# Designing a nanobody against a DUF3850 domain-containing protein

The target is a DUF3850 domain-containing protein from an unclassified Cornellvirus.

Target sequence: MQMTRELKIYPEYFYGVVTGVKKAELRRTDDRTFNTGDLLVLHECTDGKYTGQQIAARITDVSDVTQFVGKPMALLSFELCD

Starting nanobody, numbered sequentially along the chain: QVQLQESGGGSVQAGGSLTLSCAASGYTDGILVMGWFRQAPGKENEGVAAIIFGIDLITYADSVKGRFTISRDNAKDTVYLRMNSLKPEDTAIYYCASLARDKRTGKTTIYWGQGTQVTVSS

Modelled complex:
């Protein structure tokens, strides 16, 4: 079953995703799991407030980086949805 | 597949400095993370510093923050670990490691260098 994950993202990183420059996101995994094929909906947010901008991306790879960063985290590679 | 070659290890007095290098070759397009681990005699392997490609994030173990600096040369596929204010407890075999995609399978795997000895005497 494919999941949709709603995530907040700061405006500077949101811009990178929209322009295609930013193709990955680092997220904690101690309270959730991410899987290849999941849909990410990234909501632009600053100071706890949504700007109203959002973008959808498909996870193409989930890489456990816990050994490198010393806490439960995954690097999520993704590509934009049309 | 990606291949990793360390250099720069050696012996130094406490308070001294060393810089380690790790050159990546082979299938480098699949690299996601490069970093350094170390293993002292009788201790478990521990992460020291890493660069997460794609998001340009750098992380350090608490024990080396403020003393060690990791950097990357994109043109050479090389990462460096600049180690300042070295202490005897930094004595270990230092391994370069990369989290990278296997070219044939696409699965991510950790690839290891051969290790380089760092010895810090009092």

Every structure and outcome here is a computed prediction, and none is a measurement.

## CDR3 and the target strand at Asp61

The binder's Thr108 only grazes target Asp61 and Ser63. What does Thr108→Lys do?

Result: Predicted affinity rises sharply, and this candidate becomes the parent. Lys108 forms a salt bridge with target Asp61, hydrogen-bonds to the Val62 backbone and to Ser63, and rests against Ser63. Its length and positive charge probably let it reach partners that threonine hardly can.

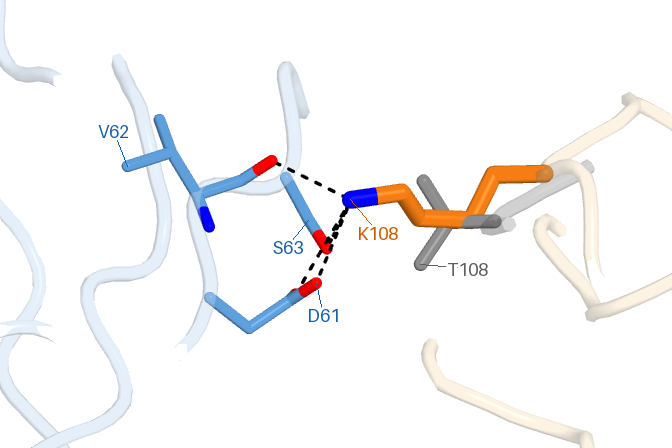
Thr108→Lys beside target Asp61, Val62 and Ser63, with the old side chain gray, the new one orange and target residues blue. Throughout, dashed lines are the polar contacts of just the one model drawn; the text counts only contacts that most of the models share.

## Around target Phe68 and Leu26

The binder's Gly35 lightly touches target Phe68, and its Leu57 brushes target Leu26. How does Gly35→Gln/Leu57→Val fare?

Result: It ranks far worse, and the complex cannot be modelled reliably. Glutamine may crowd the space that glycine leaves for Phe68, though either mutation could be responsible.

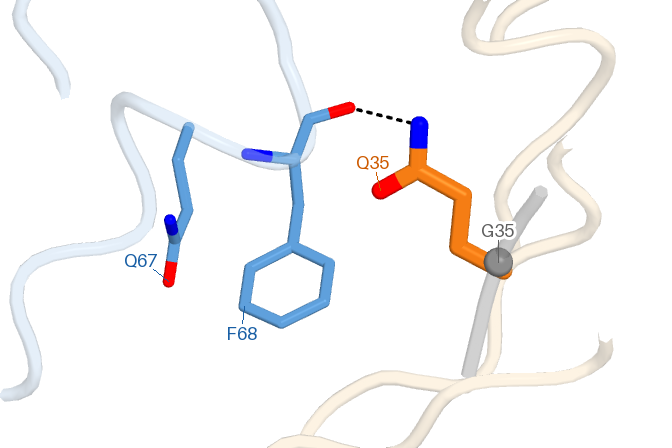
Gly35→Gln near target Gln67 and Phe68.

In CDR2, Ile52 lies against target Leu26 and Leu75, while Phe53 skims Leu75. What follows from Ile52→Trp/Phe53→Ile?

Result: Predicted binding is much weaker, with no dependable placement of the binder. Tryptophan may be too bulky for this spot, but its effect is not isolated.

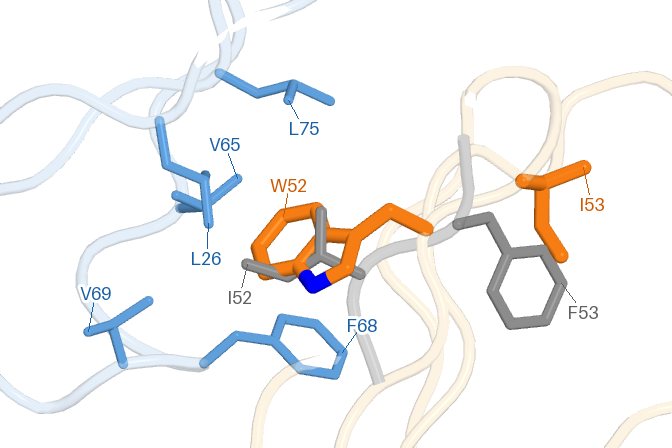
Ile52→Trp/Phe53→Ile with target Leu26, Val65 and Leu75.

Binder Ala50 contacts target Phe68, near Ile52 on the target's leucines. What about Ala50→Pro/Ile52→Val?

Result: This is a far poorer predicted binder, and its docking is uncertain. Proline could distort the strand leading into CDR2, and valine has less reach than isoleucine.

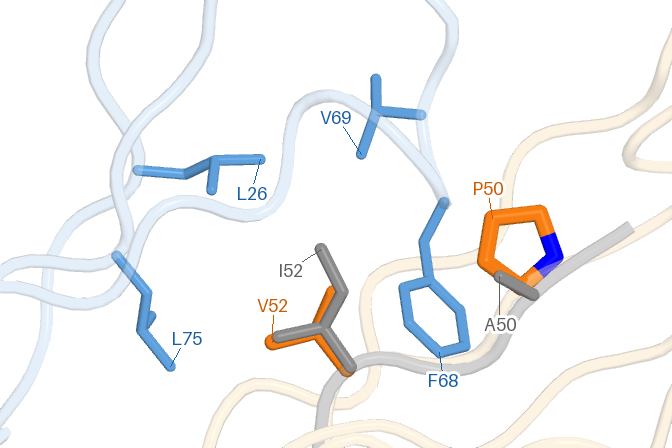
Ala50→Pro/Ile52→Val with target Leu26, Phe68 and Leu75.

In CDR3, Ala97 meets target Phe68, and Ile110 meets both Gln67 and Phe68. How does Ala97→Pro/Ile110→Val compare with the parent?

Result: It ranks worse. Both new residues still touch Phe68, but Val110 falls short of Gln67. Either that loss or backbone strain from proline might account for the drop.

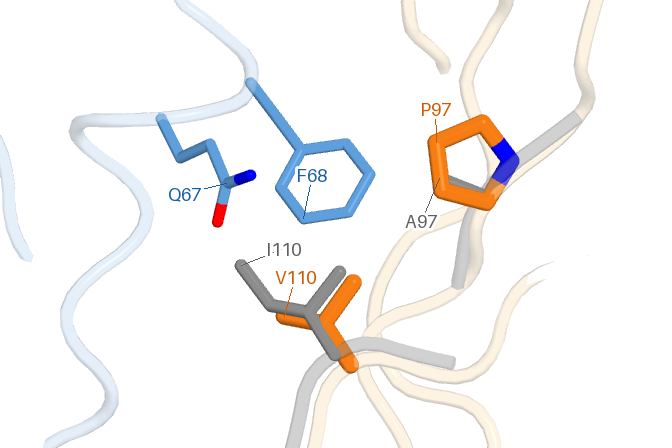
Ala97→Pro/Ile110→Val beside target Gln67 and Phe68.

Binder Ile52 sits on target Leu26 and Leu75, and Ile110 on target Gln67 and Phe68. What happens with Ile52→Met/Ile110→Leu?

Result: Predicted affinity falls steeply. Met52 keeps both leucines and adds Val65, while Leu110 retains only Phe68. These modest shifts do not explain so large a fall.

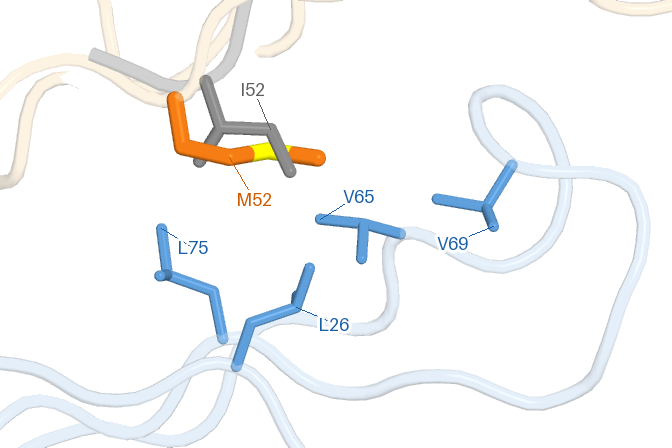
Ile52→Met among target Leu26, Val65 and Leu75.

## The Asp61 strand and the Ala24–Leu26 strand

Binder Met34 is at the fringe of target Phe68, and Lys108 bonds to target Asp61, Val62 and Ser63. What does Met34→Val/Lys108→Asn bring?

Result: The candidate ranks far worse. Val34 stays marginal. Asn108 hydrogen-bonds to Asp61 and Ser63 but loses the salt bridge and the backbone bond, a likely cost, although Val34 could also disturb the nanobody's core.

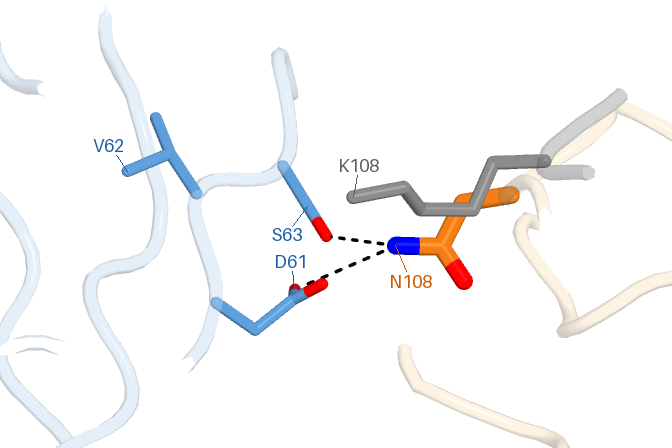
Lys108→Asn facing target Asp61, Val62 and Ser63.

The binder's Phe53 has only slight contact with target Leu75. Does Phe53→Leu matter?

Result: Predicted binding is essentially unchanged, and the parent stays. Leu53 makes no lasting target contact, so the aromatic ring seems to contribute little.

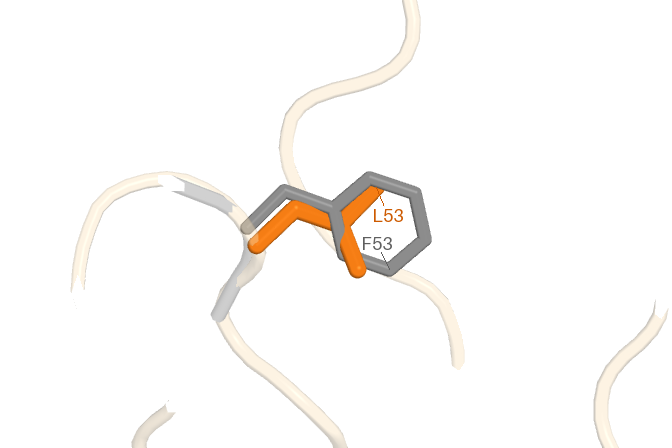
Phe53→Leu, with no target residue near enough to be drawn.

Binder Ile55 rests on target Ala24 and Leu75, and Leu57 just reaches target Leu26. How does Ile55→Val/Leu57→Phe rank?

Result: It ranks better and becomes the parent. Val55 keeps the old contacts and adds target Glu25, while Phe57 settles against Leu26 and Val69. Binder Val33 and Ile52 also gain target Val65. Fuller coverage of this hydrophobic patch probably helps, but neither mutation can take the credit alone.

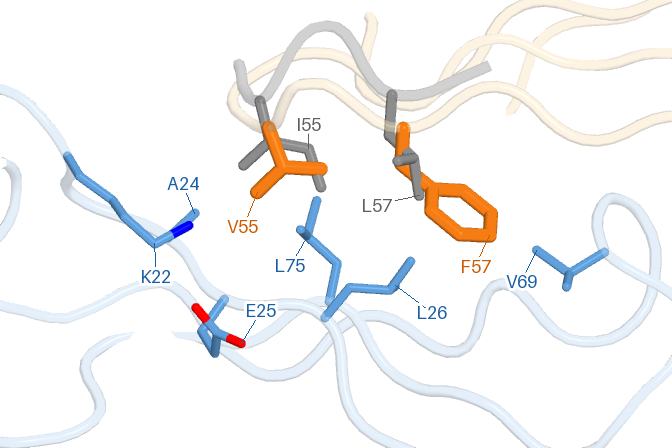
Ile55→Val/Leu57→Phe with target Ala24, Glu25, Leu26, Val69 and Leu75.

## The hydrophobic surface from Leu75 to Phe68

Val33 in CDR1 now touches target Val65 and Phe68. What is the effect of Val33→Ala?

Result: Predicted affinity holds about level, so the parent is kept. Ala33 retains Phe68 and loses Val65, while binder Ile52 picks up target Val69. A small side chain appears sufficient here.

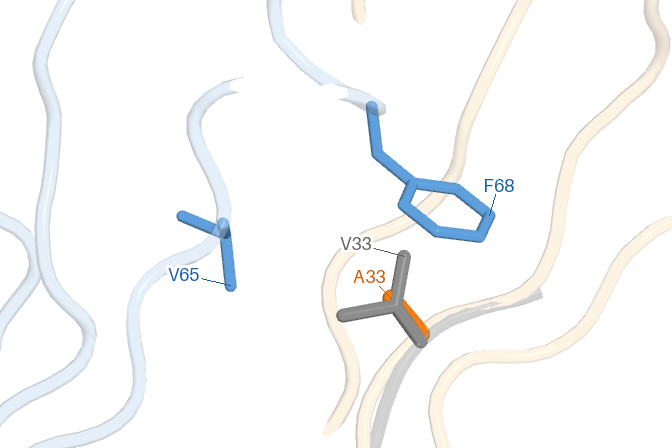
Val33→Ala beside target Val65 and Phe68.

Binder Ile52 contacts target Leu26, Val65 and Leu75, and Val55 contacts target Ala24, Glu25 and Leu75. Where does Ile52→Ala/Val55→Arg lead?

Result: Predicted binding is far weaker, and no trustworthy complex emerges. Alanine probably leaves a gap, while arginine brings charge to a largely nonpolar patch.

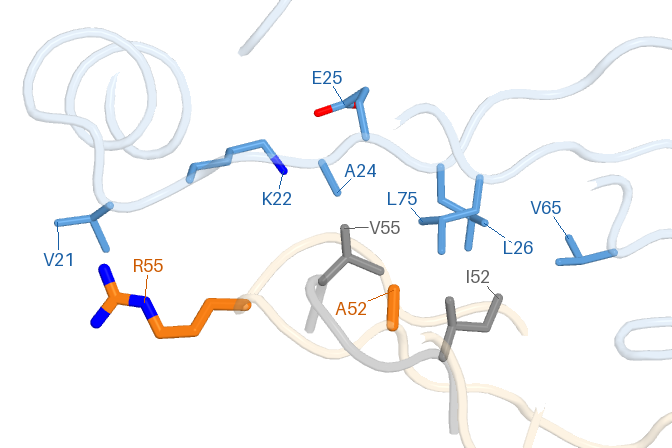
Ile52→Ala/Val55→Arg with target Lys22, Ala24, Leu26, Val65 and Leu75.

Binder Val33 lies on target Val65 and Phe68, and Gly35 grazes that same ring. What comes of Val33→Trp/Gly35→Val?

Result: The pair ranks far worse, leaving the binder's position unresolved. Both mutations add bulk, which may deny Phe68 its place.

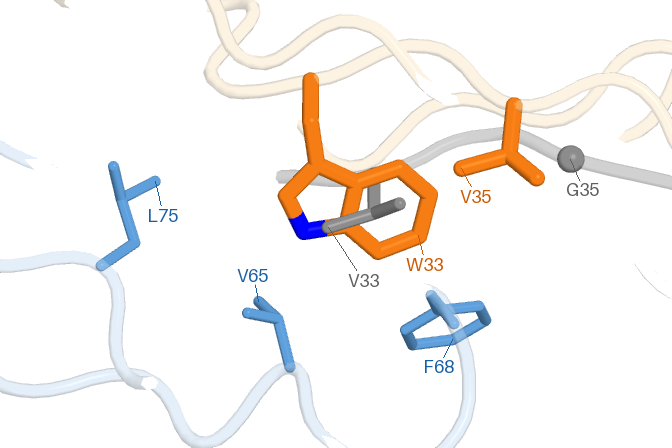
Val33→Trp/Gly35→Val near target Val65, Phe68 and Leu75.

The binder's Ile110 still touches target Gln67 and Phe68. What does Ile110→Val do alone?

Result: The candidate ranks about the same and is not carried forward. Val110 keeps Phe68 and gives up Gln67, a contact that seems dispensable. This points to proline as the problem in Ala97→Pro/Ile110→Val, although the parent then was different.

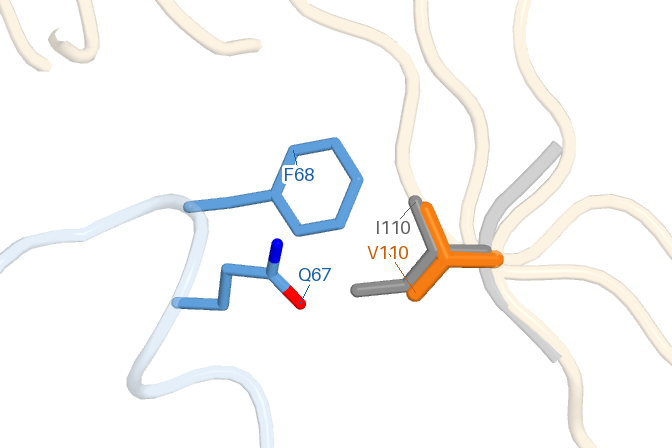
Ile110→Val beside target Gln67 and Phe68.

## The charged edges and their neighbors

Binder Gly35 skims target Phe68, while Lys108 engages target Asp61, Val62 and Ser63. How does Gly35→Val/Lys108→Arg perform?

Result: Predicted affinity drops a long way. Arg108 keeps the salt bridge and backbone bond but loses the hydrogen bond to Ser63. Val35 presses on Phe68, and binder Val33, Phe37 and Ala97 lose target Val65, Gln67 and Phe68, respectively. Valine may be wedging the surfaces apart, though arginine could share the blame.

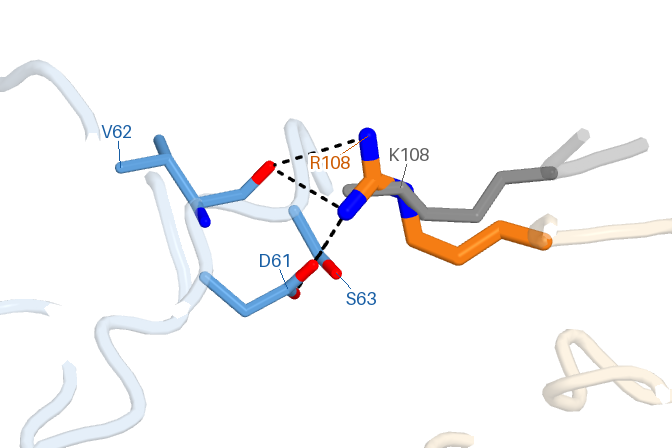
Lys108→Arg facing target Asp61, Val62 and Ser63.

Binder Val55 meets target Ala24, Glu25 and Leu75, and Lys108 pairs with target Asp61. What about Val55→Arg/Lys108→Thr?

Result: It is a much poorer predicted binder. Thr108 merely rests on Ser63, undoing the earlier gain. Arg55 touches Leu26 but sits close to target Lys22, where like charges probably repel. Binder Leu32 gains target Leu75, while Val33 and Ile52 lose target Val65.

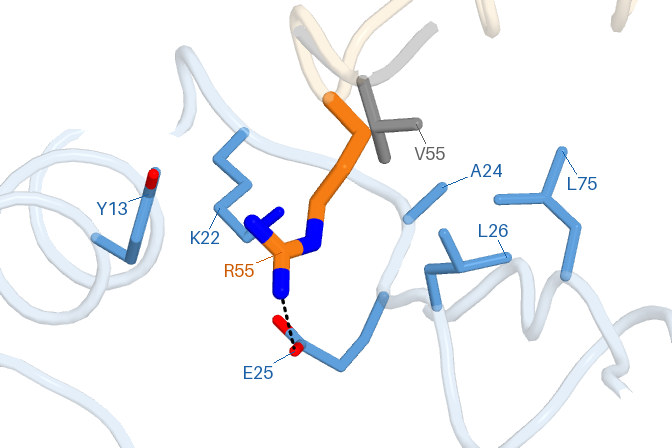
Val55→Arg with target Lys22, Ala24, Glu25, Leu26 and Leu75.

Binder Leu32 brushes target Ser63, and Ile52 spans target Leu26, Val65 and Leu75. What changes with Leu32→Ile/Ile52→Leu?

Result: The ranking hardly moves, and the parent stands. Ile32 sits more firmly on Ser63, while Leu52 keeps only Leu26. Binder Val33 loses target Val65, and Val55 loses target Glu25. Preserving size and hydrophobicity may be enough, or the effects may offset each other.

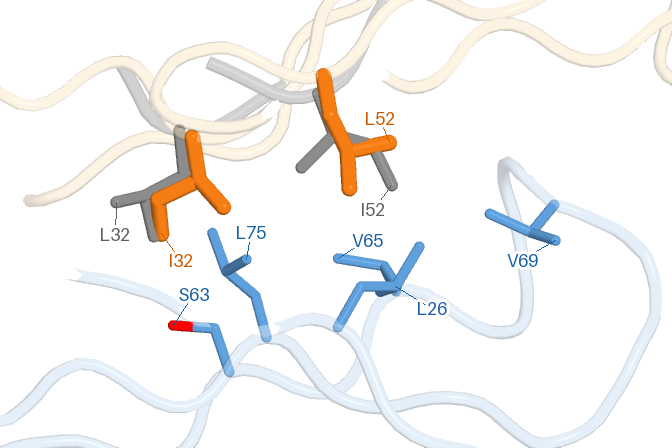
Leu32→Ile/Ile52→Leu with target Leu26, Ser63, Val65 and Leu75.

Binder Gly54 is in faint contact with target Ala24, and Arg101 forms a salt bridge with target Asp61. How does Gly54→Pro/Arg101→Lys fare?

Result: Predicted binding is stronger, making this the parent. Lys101 keeps the salt bridge and also lies against Asp61. Pro54 and binder Leu32 both gain target Leu75, though Val33 loses target Val65 and Phe57 loses target Val69. Proline may steady the CDR2 turn, or lysine may fit better; the pair cannot tell us which.

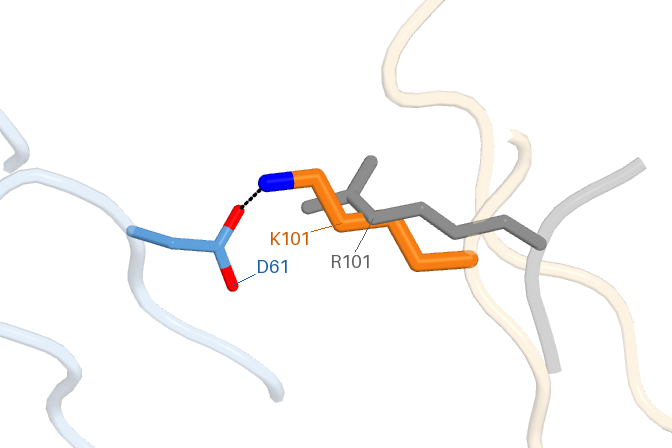
Arg101→Lys beside target Asp61.

## Target Val69, Leu75 and Phe68

The binder's Thr59 rests against target Val69. What does Thr59→Val, which swaps a hydroxyl for a methyl, do?

Result: It ranks worse. Val59 still touches Val69, but the neighbors shift: binder Leu32 and Pro54 lose target Leu75, and Val55 loses target Glu25. Meanwhile Val33 gains target Val65 and Pro54 gains target Ala24. The hydroxyl may help position CDR2, though the contacts do not settle this.

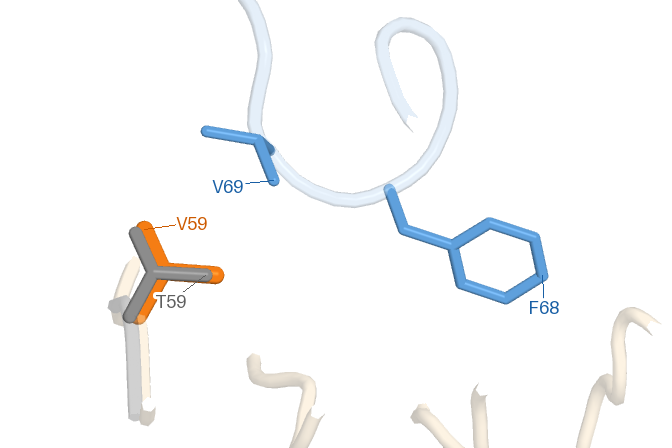
Thr59→Val near target Phe68 and Val69.

Binder Leu32 now lies on target Leu75, and Gly35 still grazes target Phe68. What follows from Leu32→Tyr/Gly35→Arg?

Result: Predicted affinity falls heavily. Tyr32 only skims target Asp61, Ser63 and Leu75. Arg35 contacts Phe68 and hydrogen-bonds to the Gln67 backbone, but binder Phe37 loses both residues and Ala50 loses Phe68. Arginine probably displaces this packing, and new contacts from Pro54 to target Ala24 and Phe57 to target Val69 do not compensate.

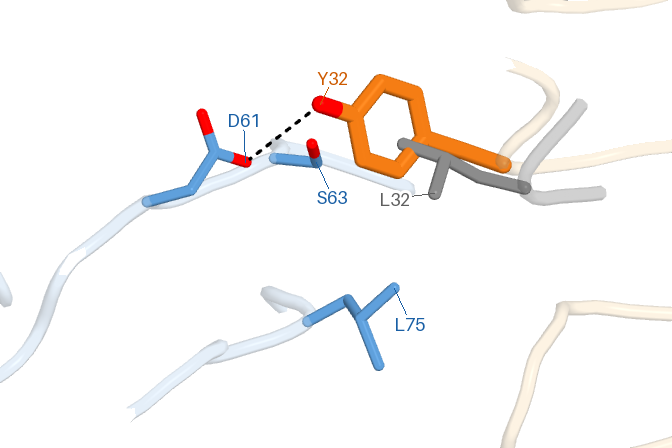
Leu32→Tyr with target Asp61, Ser63 and Leu75.

## The interface as a whole

The best design carries Gly54→Pro/Ile55→Val/Leu57→Phe/Arg101→Lys/Thr108→Lys. It ranks far better than the starting nanobody, and its interface is predicted with confidence.

Final sequence: QVQLQESGGGSVQAGGSLTLSCAASGYTDGILVMGWFRQAPGKENEGVAAIIFPVDFITYADSVKGRFTISRDNAKDTVYLRMNSLKPEDTAIYYCASLAKDKRTGKKTIYWGQGTQVTVSS

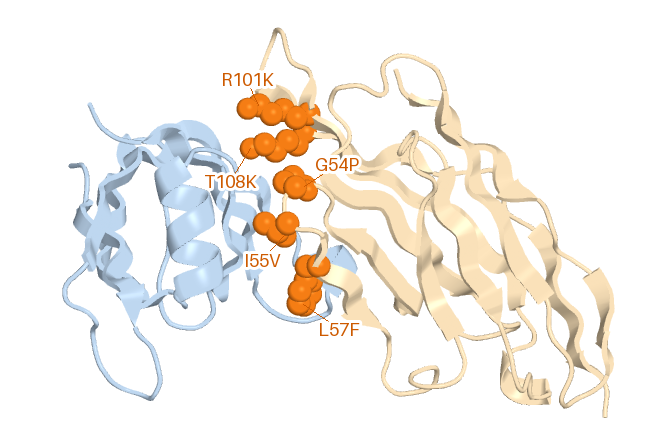
The final complex, with the target pale blue, the binder pale orange and side chains that differ from the start as orange spheres.

At target Asp61, the predictions favor positive charge from binder positions 101 and 108. Lys108, which also bonds to target Val62 and Ser63, is the clearest single gain.

Around target Phe68, they favor a nonpolar cradle of binder Val33, Phe37, Ala50, Ala97, Leu99 and Ile110, with Gly35 leaving room. Ala33 and Val110 are each tolerated. Every candidate that enlarges position 35 ranks far worse, though always with a second mutation.

Across target Ala24, Leu26, Val65 and Leu75, they favor hydrophobic side chains: isoleucine or perhaps leucine at binder position 52, alongside Leu32, Pro54, Val55 and Phe57. Against target Val69, threonine at position 59 is preferred to valine.

The predictions argue against losing Lys108 and, less certainly because the mutations come in pairs, against arginine at 55 near target Lys22, large size changes at 52, tryptophan at 33 and proline at 50 or 97.